User: What is the target, and where does the binder sit on it?

Reply: It is a protein of the polyketide cyclase/dehydrase family. The site combines a largely hydrophobic pocket, lined by strands and helices, with the loops around it.

User: The target sequence is MPTESRHLTVSIERPADRVYAYVRDPAHLPEWAAGLAAGIRRERGEWVADSPMGRVLVRFVPVNEYGVLDHDVVLPDGTTTTNPVRVLADGADSEVVFTLRRQPGTTDEAFAADAEAITADLATLKRVLEAD

The starting binder, a 63-residue minibinder, is MEFSEAYKEIARKLAREKIKKYPDKSDDEIAKIMLKEKGLESGFLGLSKLFRQLFSEVLKELR

Folding the sequences together gives this model.
Amino acid sequence: MPTESRHLTVSIERPADRVYAYVRDPAHLPEWAAGLAAGIRRERGEWVADSPMGRVLVRFVPVNEYGVLDHDVVLPDGTTTTNPVRVLADGADSEVVFTLRRQPGTTDEAFAADAEAITADLATLKRVLEAD
Amino acid sequence: MEFSEAYKEIARKLAREKIKKYPDKSDDEIAKIMLKEKGLESGFLGLSKLFRQLFSEVLKELR
């Protein structure tokens, strides 16, 4: 059976290359992604955030021209989750797509809660980018 | 997704405390409370998702 997914989107009234550049830079994450009050910093070529789950690494795929913003989040024990993300051009504007996949054993309520958290972060991203 | 035994042991300790504190709440309700308390509500990085997976795994062992 294929993995159940939700594609969570936001439209942003800014050019795709600007949205890409902003999201691609992990230093901006505390400005729009919830839960990074302690911030994020670069250490030995890695982007590191201290969290209640410990010291986590954030790794984006290499810089590319296809709007791919897939990233891994790595826990101290090496446990890794991958978040597929795309920035799509829409003329002079953009659409950001986050693909949330249901993990084995996740209840409907938990899956919906994860989707709501992502949608809230995407709404904040839109607000921040459109304010400047 | 496979968490280390050391990581799961820390989570088990927390889970026992929360089950005792909230005997009438579901596992999902307890996880929601803990995510708020810990400031792990981030959707984009998936920290809330990772925490739910860890917590769910250890709660199955305790129930």
């Amino acid at each position: 059976m294929p993995t159940e997914s939700r594609h969570l989107t936001v439209s942003i009234e800014r050019p795709a290359d600007r949205v890409y550049a902003y999201v691609r830079d992990p230093a901006h994450l505390p400005e729009w992604a919830a839960g990074l009050a302690a911030g994020i910093r670069r250490e030995r070529g890695e982007w590191v955030a201290d969290s209640p789950m410990g010291r986590v690494l954030v790794r984006f795929v290499p810089v590319n021209e296809y709007g791919v913003l897939d990233h891994d989040v790595v826990l101290p024990d090496g446990t890794t989750t991958t978040n597929p993300v795309r920035v799509l051009a829409d003329g002079a504007d953009s659409e950001v797509v986050f693909t949330l996949r249901r993990q084995p054993g996740t209840t409907d309520e938990a899956f919906a809660a994860d989707a709501e958290a992502i949608t809230a972060d995407l709404a904040t991203l839109k607000r921040v980018l459109e304010a400047d | 997704m496979e968490f280390s035994e050391a990581y799961k042991e820390i989570a088990r300790k927390l889970a026992r405390e929360k089950i005792k504190k909230y005997p009438d709440k579901s596992d999902d309700e307890i996880a929601k409370i803990m995510l708020k308390e810990k400031g792990l509500e981030s959707g984009f990085l998936g920290l809330s998702k990772l925490f739910r997976q860890l917590f769910s795994e250890v709660l199955k062992e305790l129930r």

How should I read the results?

Reply: Every structure and binding effect here is computed, and none is measured. Mutations are in the binder, and the residues they touch belong to the target. Each variant is built on the running best and compared with it.

User: Binder loop residue F44 sits among target L29, W32, H71, V85, F98 and D121. What's the verdict on F44I?

Reply: Unfavourable, with weaker predicted binding. Isoleucine keeps W32, F98 and D121 and adds A33, but loses L29, H71, V85 and the backbone hydrogen bonds to H71 and N83. The shorter, branched side chain probably underfills the pocket.

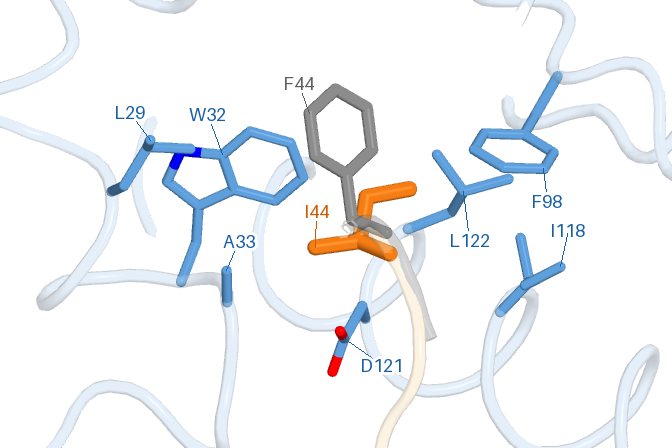
F44I near target L29, W32 and F98, with the old side chain gray, the new one orange and target residues blue. Here and below, any dashes link polar atoms that lie close in one sampled model; the discussion ignores those that don't recur across predictions.

User: Its neighbour L45 touches target L36, V58 and V73. What happens to affinity with L45Q?

Reply: Predicted affinity falls sharply. The pose is too uncertain to read new contacts from, but a polar amide plausibly suits this greasy patch poorly.

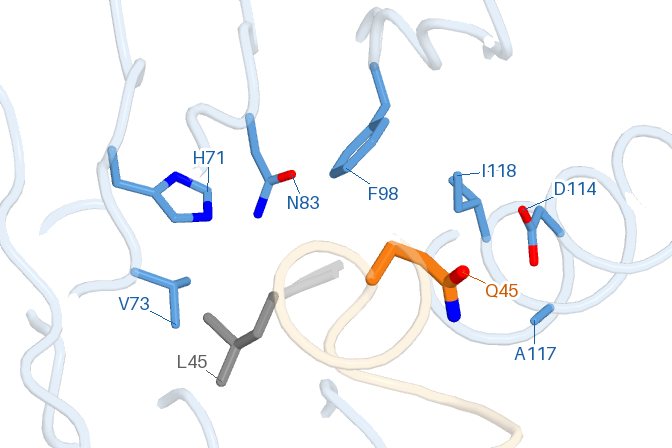
L45Q with target H71, V73 and N83.

User: Back to pocket-filling F44, along with Q53, which lies against target Q103 from the third helix. What is the expected outcome of F44Y/Q53G?

Reply: Probably diminished binding. Y44 lies outside the pocket, against G35, L36, S51 and P52, while G53 only grazes P104 and T106. The hydroxyl may be hard to bury, though glycine could also loosen the helix.

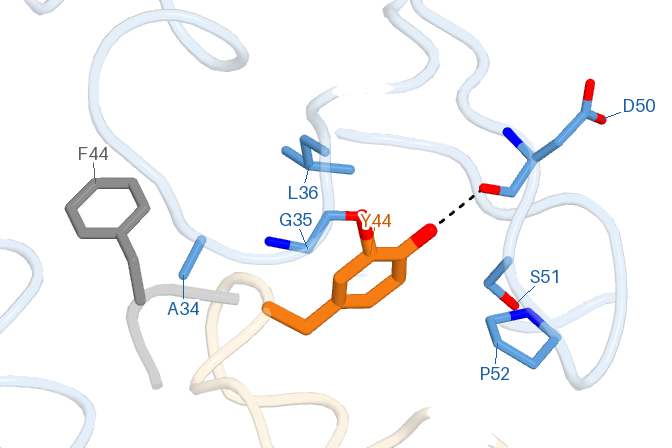
F44Y near target G35, L36 and P52, with the old binder overlaid on the new pose.

User: Loop residue E41 only brushes target A34 and A117. Does E41H sacrifice binding strength?

Reply: No, predicted strength is about the same. Histidine also just skims those residues, plus G35, so this side chain probably contributes little. E41 stays.

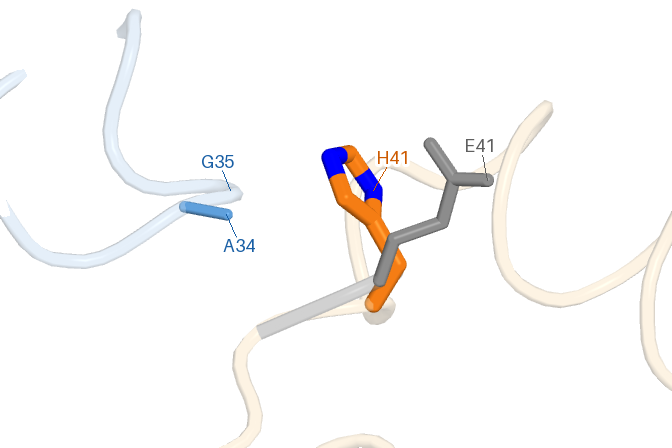
E41H beside target A34 and G35.

User: In the binder's loops, F3 touches target L75 and T79, and L40 touches P52 and M53. Is F3L/L40Y a stronger binder than the running best?

Reply: No, it is predicted to be weaker. L3 leaves its patch, Y40 keeps only P52, and binder S4 loses its hydrogen bonds to D77. The N-terminus seems less well anchored, but either mutation could be responsible.

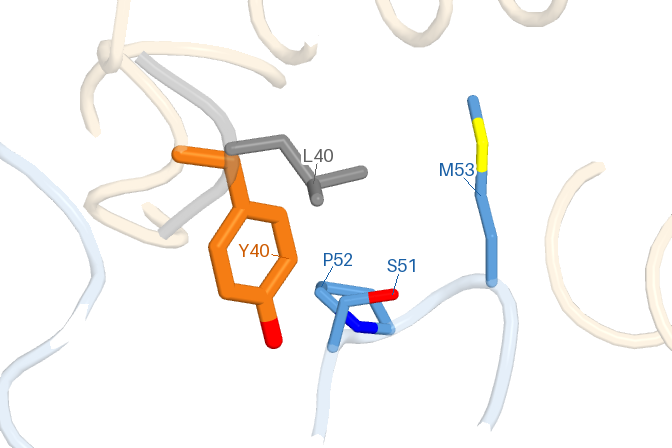
L40Y with target S51, P52 and M53.

User: D28, in the second helix, hydrogen-bonds to target T107 and sits near E109. What's the verdict on D28F?

Reply: Favourable: predicted binding improves, and this becomes the running best. The ring rests against E109, A110 and A113. Removing repulsion between like charges and covering the small alanines probably outweighs the lost hydrogen bond.

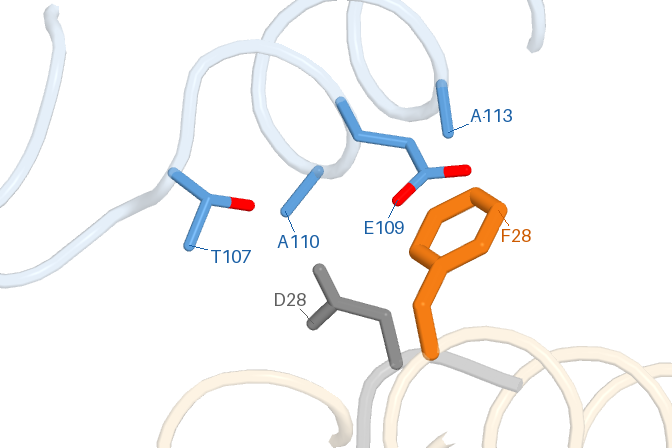
D28F with target T107, E109, A110 and A113.

User: E2 starts out with a backbone hydrogen bond to target T79, next to F3 on L75 and T79. What happens to affinity with E2D/F3L?

Reply: Computed affinity falls. Neither new residue holds a lasting contact, and binder S4 loses its backbone bond to D77. Both variants containing F3L fare worse, suggesting that the ring matters, though neither isolates it.

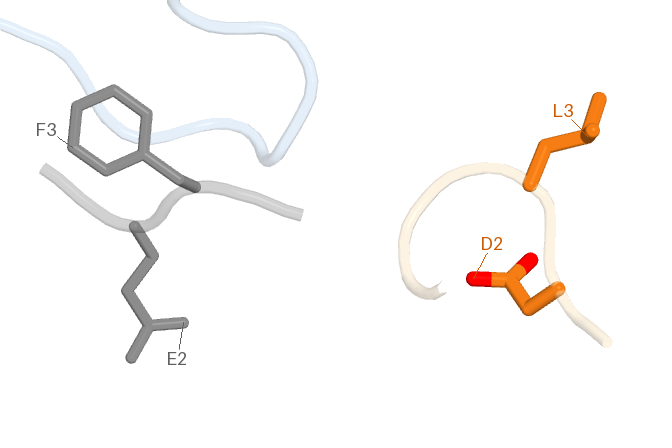
E2D/F3L with the old binder overlaid on the new pose and no target residue close enough to draw.

User: Alongside F3 on that same patch, S4 bonds to target D77 through its backbone. What is the expected outcome of F3H/S4D?

Reply: Probably diminished binding. H3 merely grazes P76, and D4 touches D77 without the hydrogen bond. A more polar ring and an acid facing another acid could each be costly.

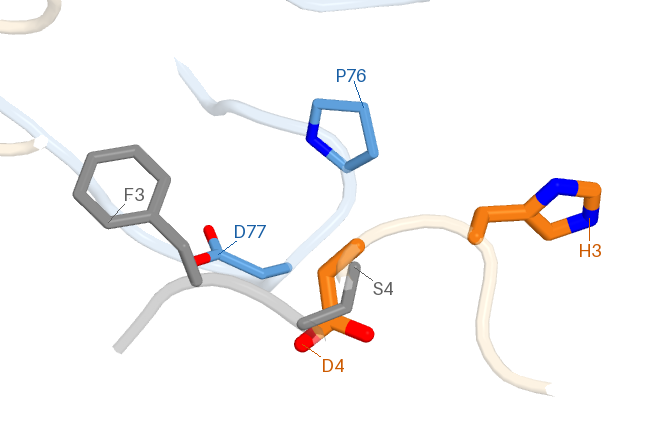
F3H/S4D near target P76 and D77, with the old binder overlaid on the new pose.

User: Loop residue G39 lightly touches target G35, and Q53 lies against Q103. Does G39A/Q53H sacrifice binding strength?

Reply: No, predicted strength improves, and both mutations join the running best. A39 reaches target P52, H53 keeps Q103, and binder F44 picks up F60. Alanine may steady the loop, but its effect can't be separated from the histidine's.

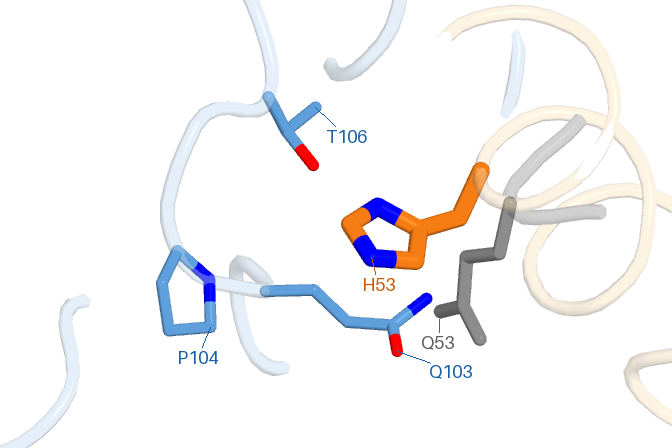
Q53H with target Q103, P104 and T106.

User: Y7, in the first helix, hydrogen-bonds to the backbone of target M53 and contacts M53, L75, P76 and D77. Is Y7L a stronger binder than the running best?

Reply: No, weaker in the prediction. Leucine cannot make that bond and only skims M53, L75 and D77, while binder K38 also loses M53. Thinner coverage of this area is the likely cost in this design.

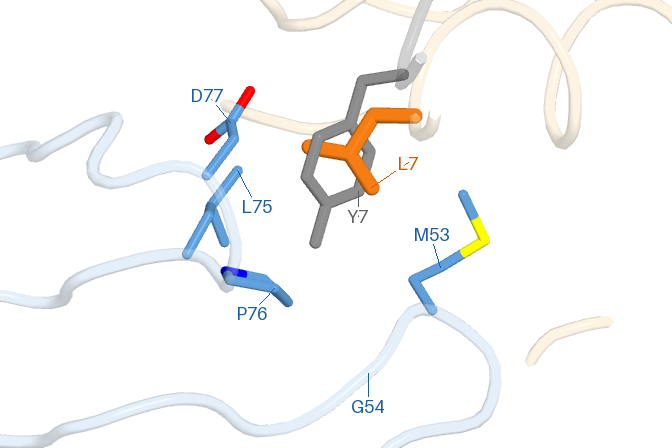
Y7L with target M53, L75, P76 and D77.

User: E41 brushes target A34 and G35. K49, in the third helix, hydrogen-bonds to T81, N83 and Q103 and touches D114. What's the verdict on E41M/K49P?

Reply: Unfavourable, with much weaker predicted binding. M41 stays peripheral, while P49 keeps D114 but none of the hydrogen bonds. Binder F44 also loses its bond to N83. Proline, which can distort a helix, is the likelier culprit, though it isn't tested alone.

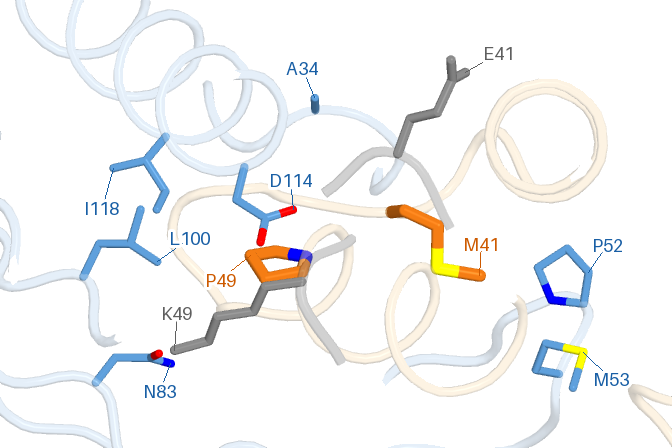
E41M/K49P with target A34, N83 and D114.

User: Y7 still bonds to target M53, which K38 touches from the second helix. What happens to affinity with Y7L/K38L?

Reply: Predicted affinity rises, making this the running best. L7 settles against M53, and L38 covers both P52 and M53. Since Y7L alone is unfavourable, the gain probably comes from K38L or the pairing, with a hydrophobic side chain suiting that proline and methionine better than lysine does.

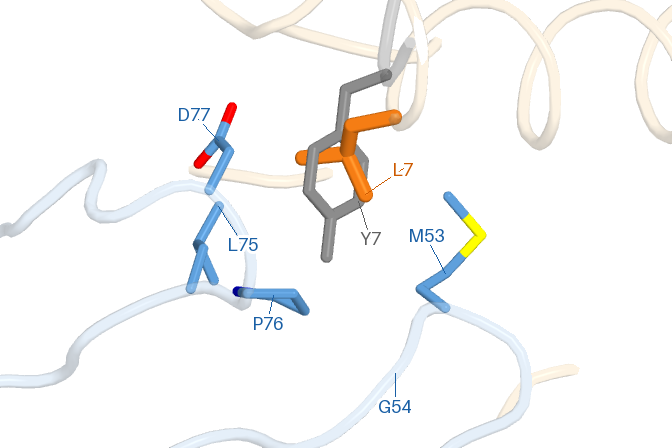
Y7L with target M53, L75 and D77.

User: F3 lies on target L75 and T79, and L45 now contacts L29, L36, V58 and V73. What is the expected outcome of F3Y/L45F?

Reply: Probably diminished binding. Y3 keeps the same partners. F45 gives up V73 and reaches W32, A33, F60 and H71, while binder F44 loses L29 and F60. The adjacent rings may compete for room, although an effect of F3Y can't be excluded.

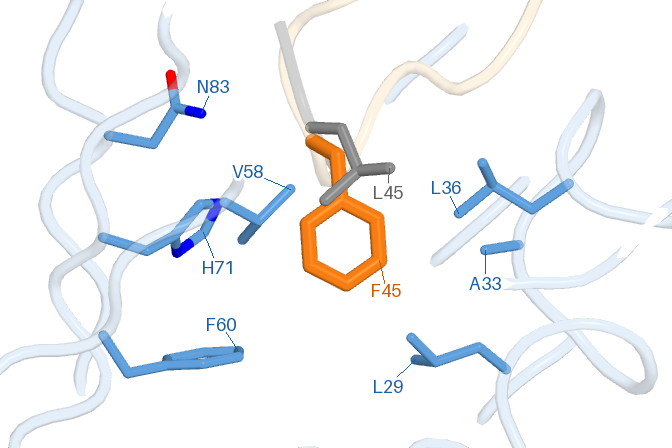
L45F with target L29, L36, V58, F60 and H71.

User: L40 now only grazes target S51 and M53. Does L40R sacrifice binding strength?

Reply: Yes, a great deal of predicted strength is lost. Arginine ends up faintly touching A117, while binder F3 loses L75 and F28 loses E109. Leucine's slight contacts don't explain so large a drop; perhaps it helps hold the binder's loop in shape.

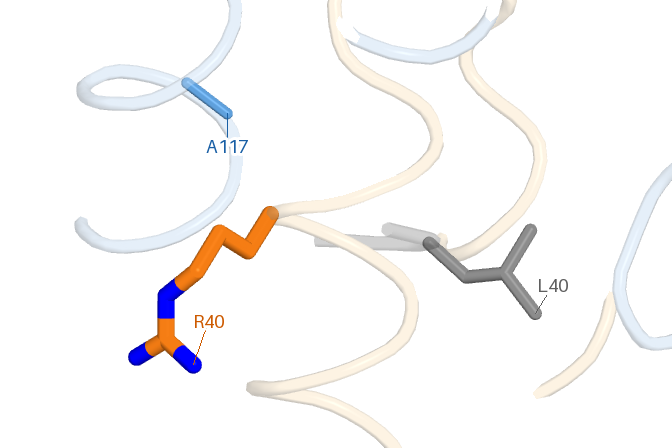
L40R near target A117, with the old binder overlaid on the new pose.

User: Loop residue G46 makes faint contact with target T81 and N83. Is G46N a stronger binder than the running best?

Reply: No, it is modelled as weaker. Asparagine brushes N83, F98, L100, D114 and I118 without engaging any firmly, and binder S42 loses its hydrogen bond to D121. Glycine's small size or flexibility probably helps the loop fit.

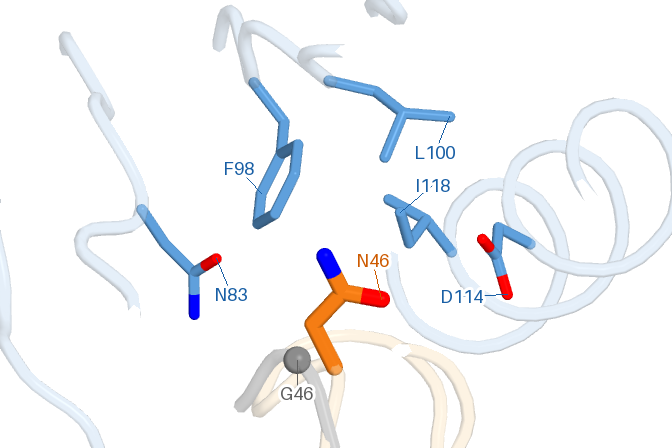
G46N with target N83, F98, L100, D114 and I118.

User: In the third helix, L50 touches target L75 and T81, while R52 lies along A110 and A113 and forms a salt bridge with D114. What's the verdict on L50N/R52N?

Reply: Unfavourable, with far weaker predicted binding. N50 keeps L75 and hydrogen-bonds to T81 and Q103, but N52 hardly reaches A110 and D114, and binder F3 loses its patch. The new bonds apparently can't replace the salt bridge and hydrophobic surface; each mutation's share is unknown.

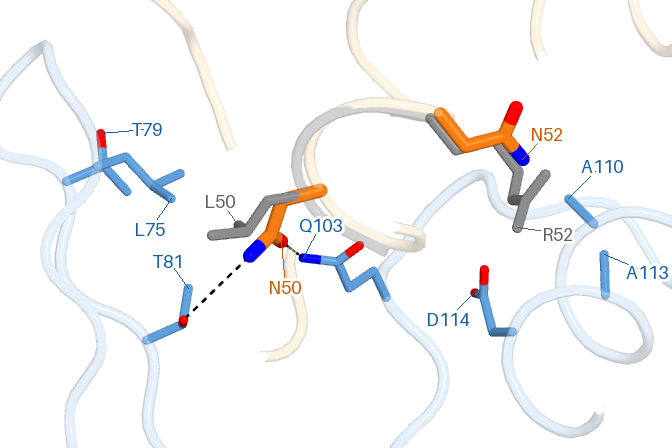
L50N/R52N with target L75, T81, Q103 and D114.

User: F28 rests against target E109 and A113, and L38 against P52 and M53. What happens to affinity with F28L/L38I?

Reply: Computed affinity falls steeply. I38 keeps both partners, whereas L28 loses A113. That points tentatively to the missing ring, but isoleucine's branching may also disturb the helix.

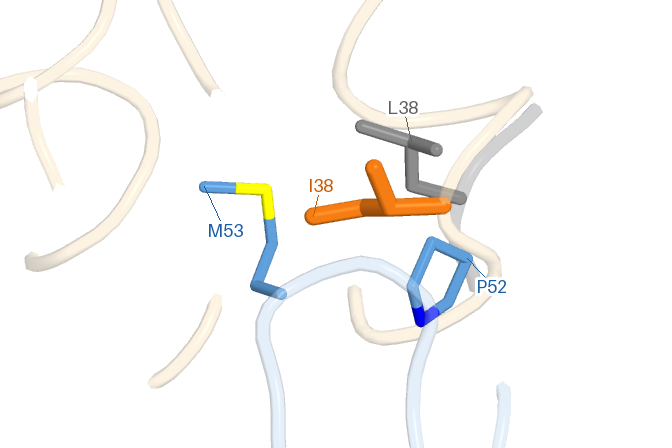
L38I with target P52 and M53.

User: F44 now contacts target V23, L29, W32, F60, H71, V85, F98 and D121. What is the expected outcome of F44A?

Reply: Probably greatly diminished binding. Alanine keeps backbone bonds to H71 and D121, yet otherwise rests against only W32 and D121. Much of the pocket is presumably left empty, in line with the milder loss for isoleucine.

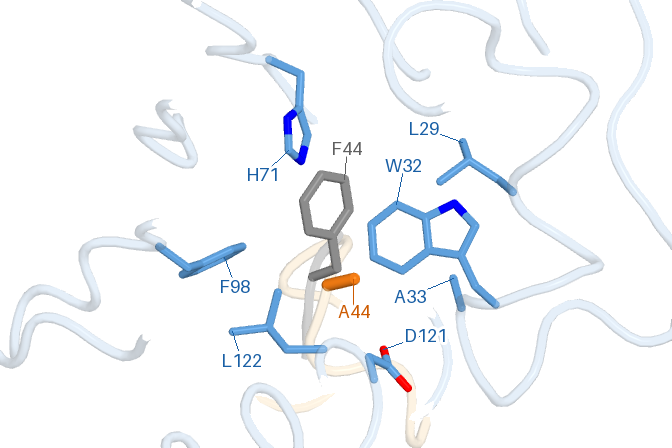
F44A with target L29, W32, H71, F98 and D121.

User: A11, in the first helix, just brushes target M53, and F28 lies against E109 and A113. Does A11I/F28I sacrifice binding strength?

Reply: Yes, predicted strength drops heavily. I11 gains firmer contact with M53, but I28 loses A113, as L28 does. This again suggests that the ring's reach matters, though both replacements come with a second mutation.

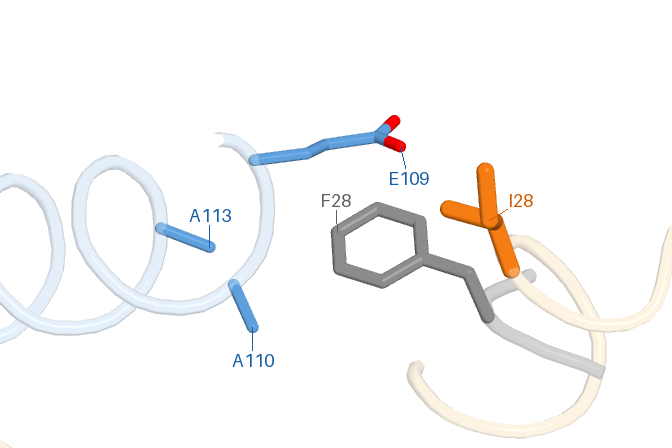
F28I with target E109, A110 and A113.

User: Which design is best overall?

Reply: The one carrying Y7L/D28F/K38L/G39A/Q53H. It is predicted to bind far better than the start, and its modelled interface is confident.

Its sequence is MEFSEALKEIARKLAREKIKKYPDKSDFEIAKIMLKELALESGFLGLSKLFRHLFSEVLKELR

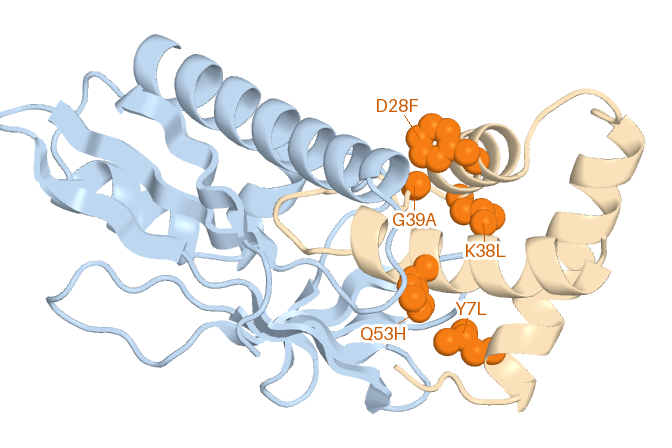
The whole final complex, with the target pale blue, the binder pale orange and side chains that differ from the start as orange spheres.

User: So what does this target want from a binder?

Reply: The predictions favour a hydrophobic loop in the pocket: phenylalanine at binder position 44 among target W32, F60 and F98, leucine at 45 against L36, V58 and V73, and glycine at 46. The loop's backbone hydrogen-bonds to target H71, N83 and D121.

Around the pocket, they favour phenylalanine at 28 over target E109 and A113, and leucines at 7 and 38 together around M53. Evidence from paired mutations also supports an N-terminal anchor of F3 and S4, and a third helix offering K49 to target T81, L50 to L75 and R52 to D114. A39 and H53 help as a pair, while position 41 tolerates histidine.

The predictions argue against shrinking 44, making 45 polar, putting arginine at 40 or leaving an acid at 28. Less certainly, they disfavour tyrosine at 44, a second ring at 45, proline at 49 and aliphatic replacements for the ring at 28.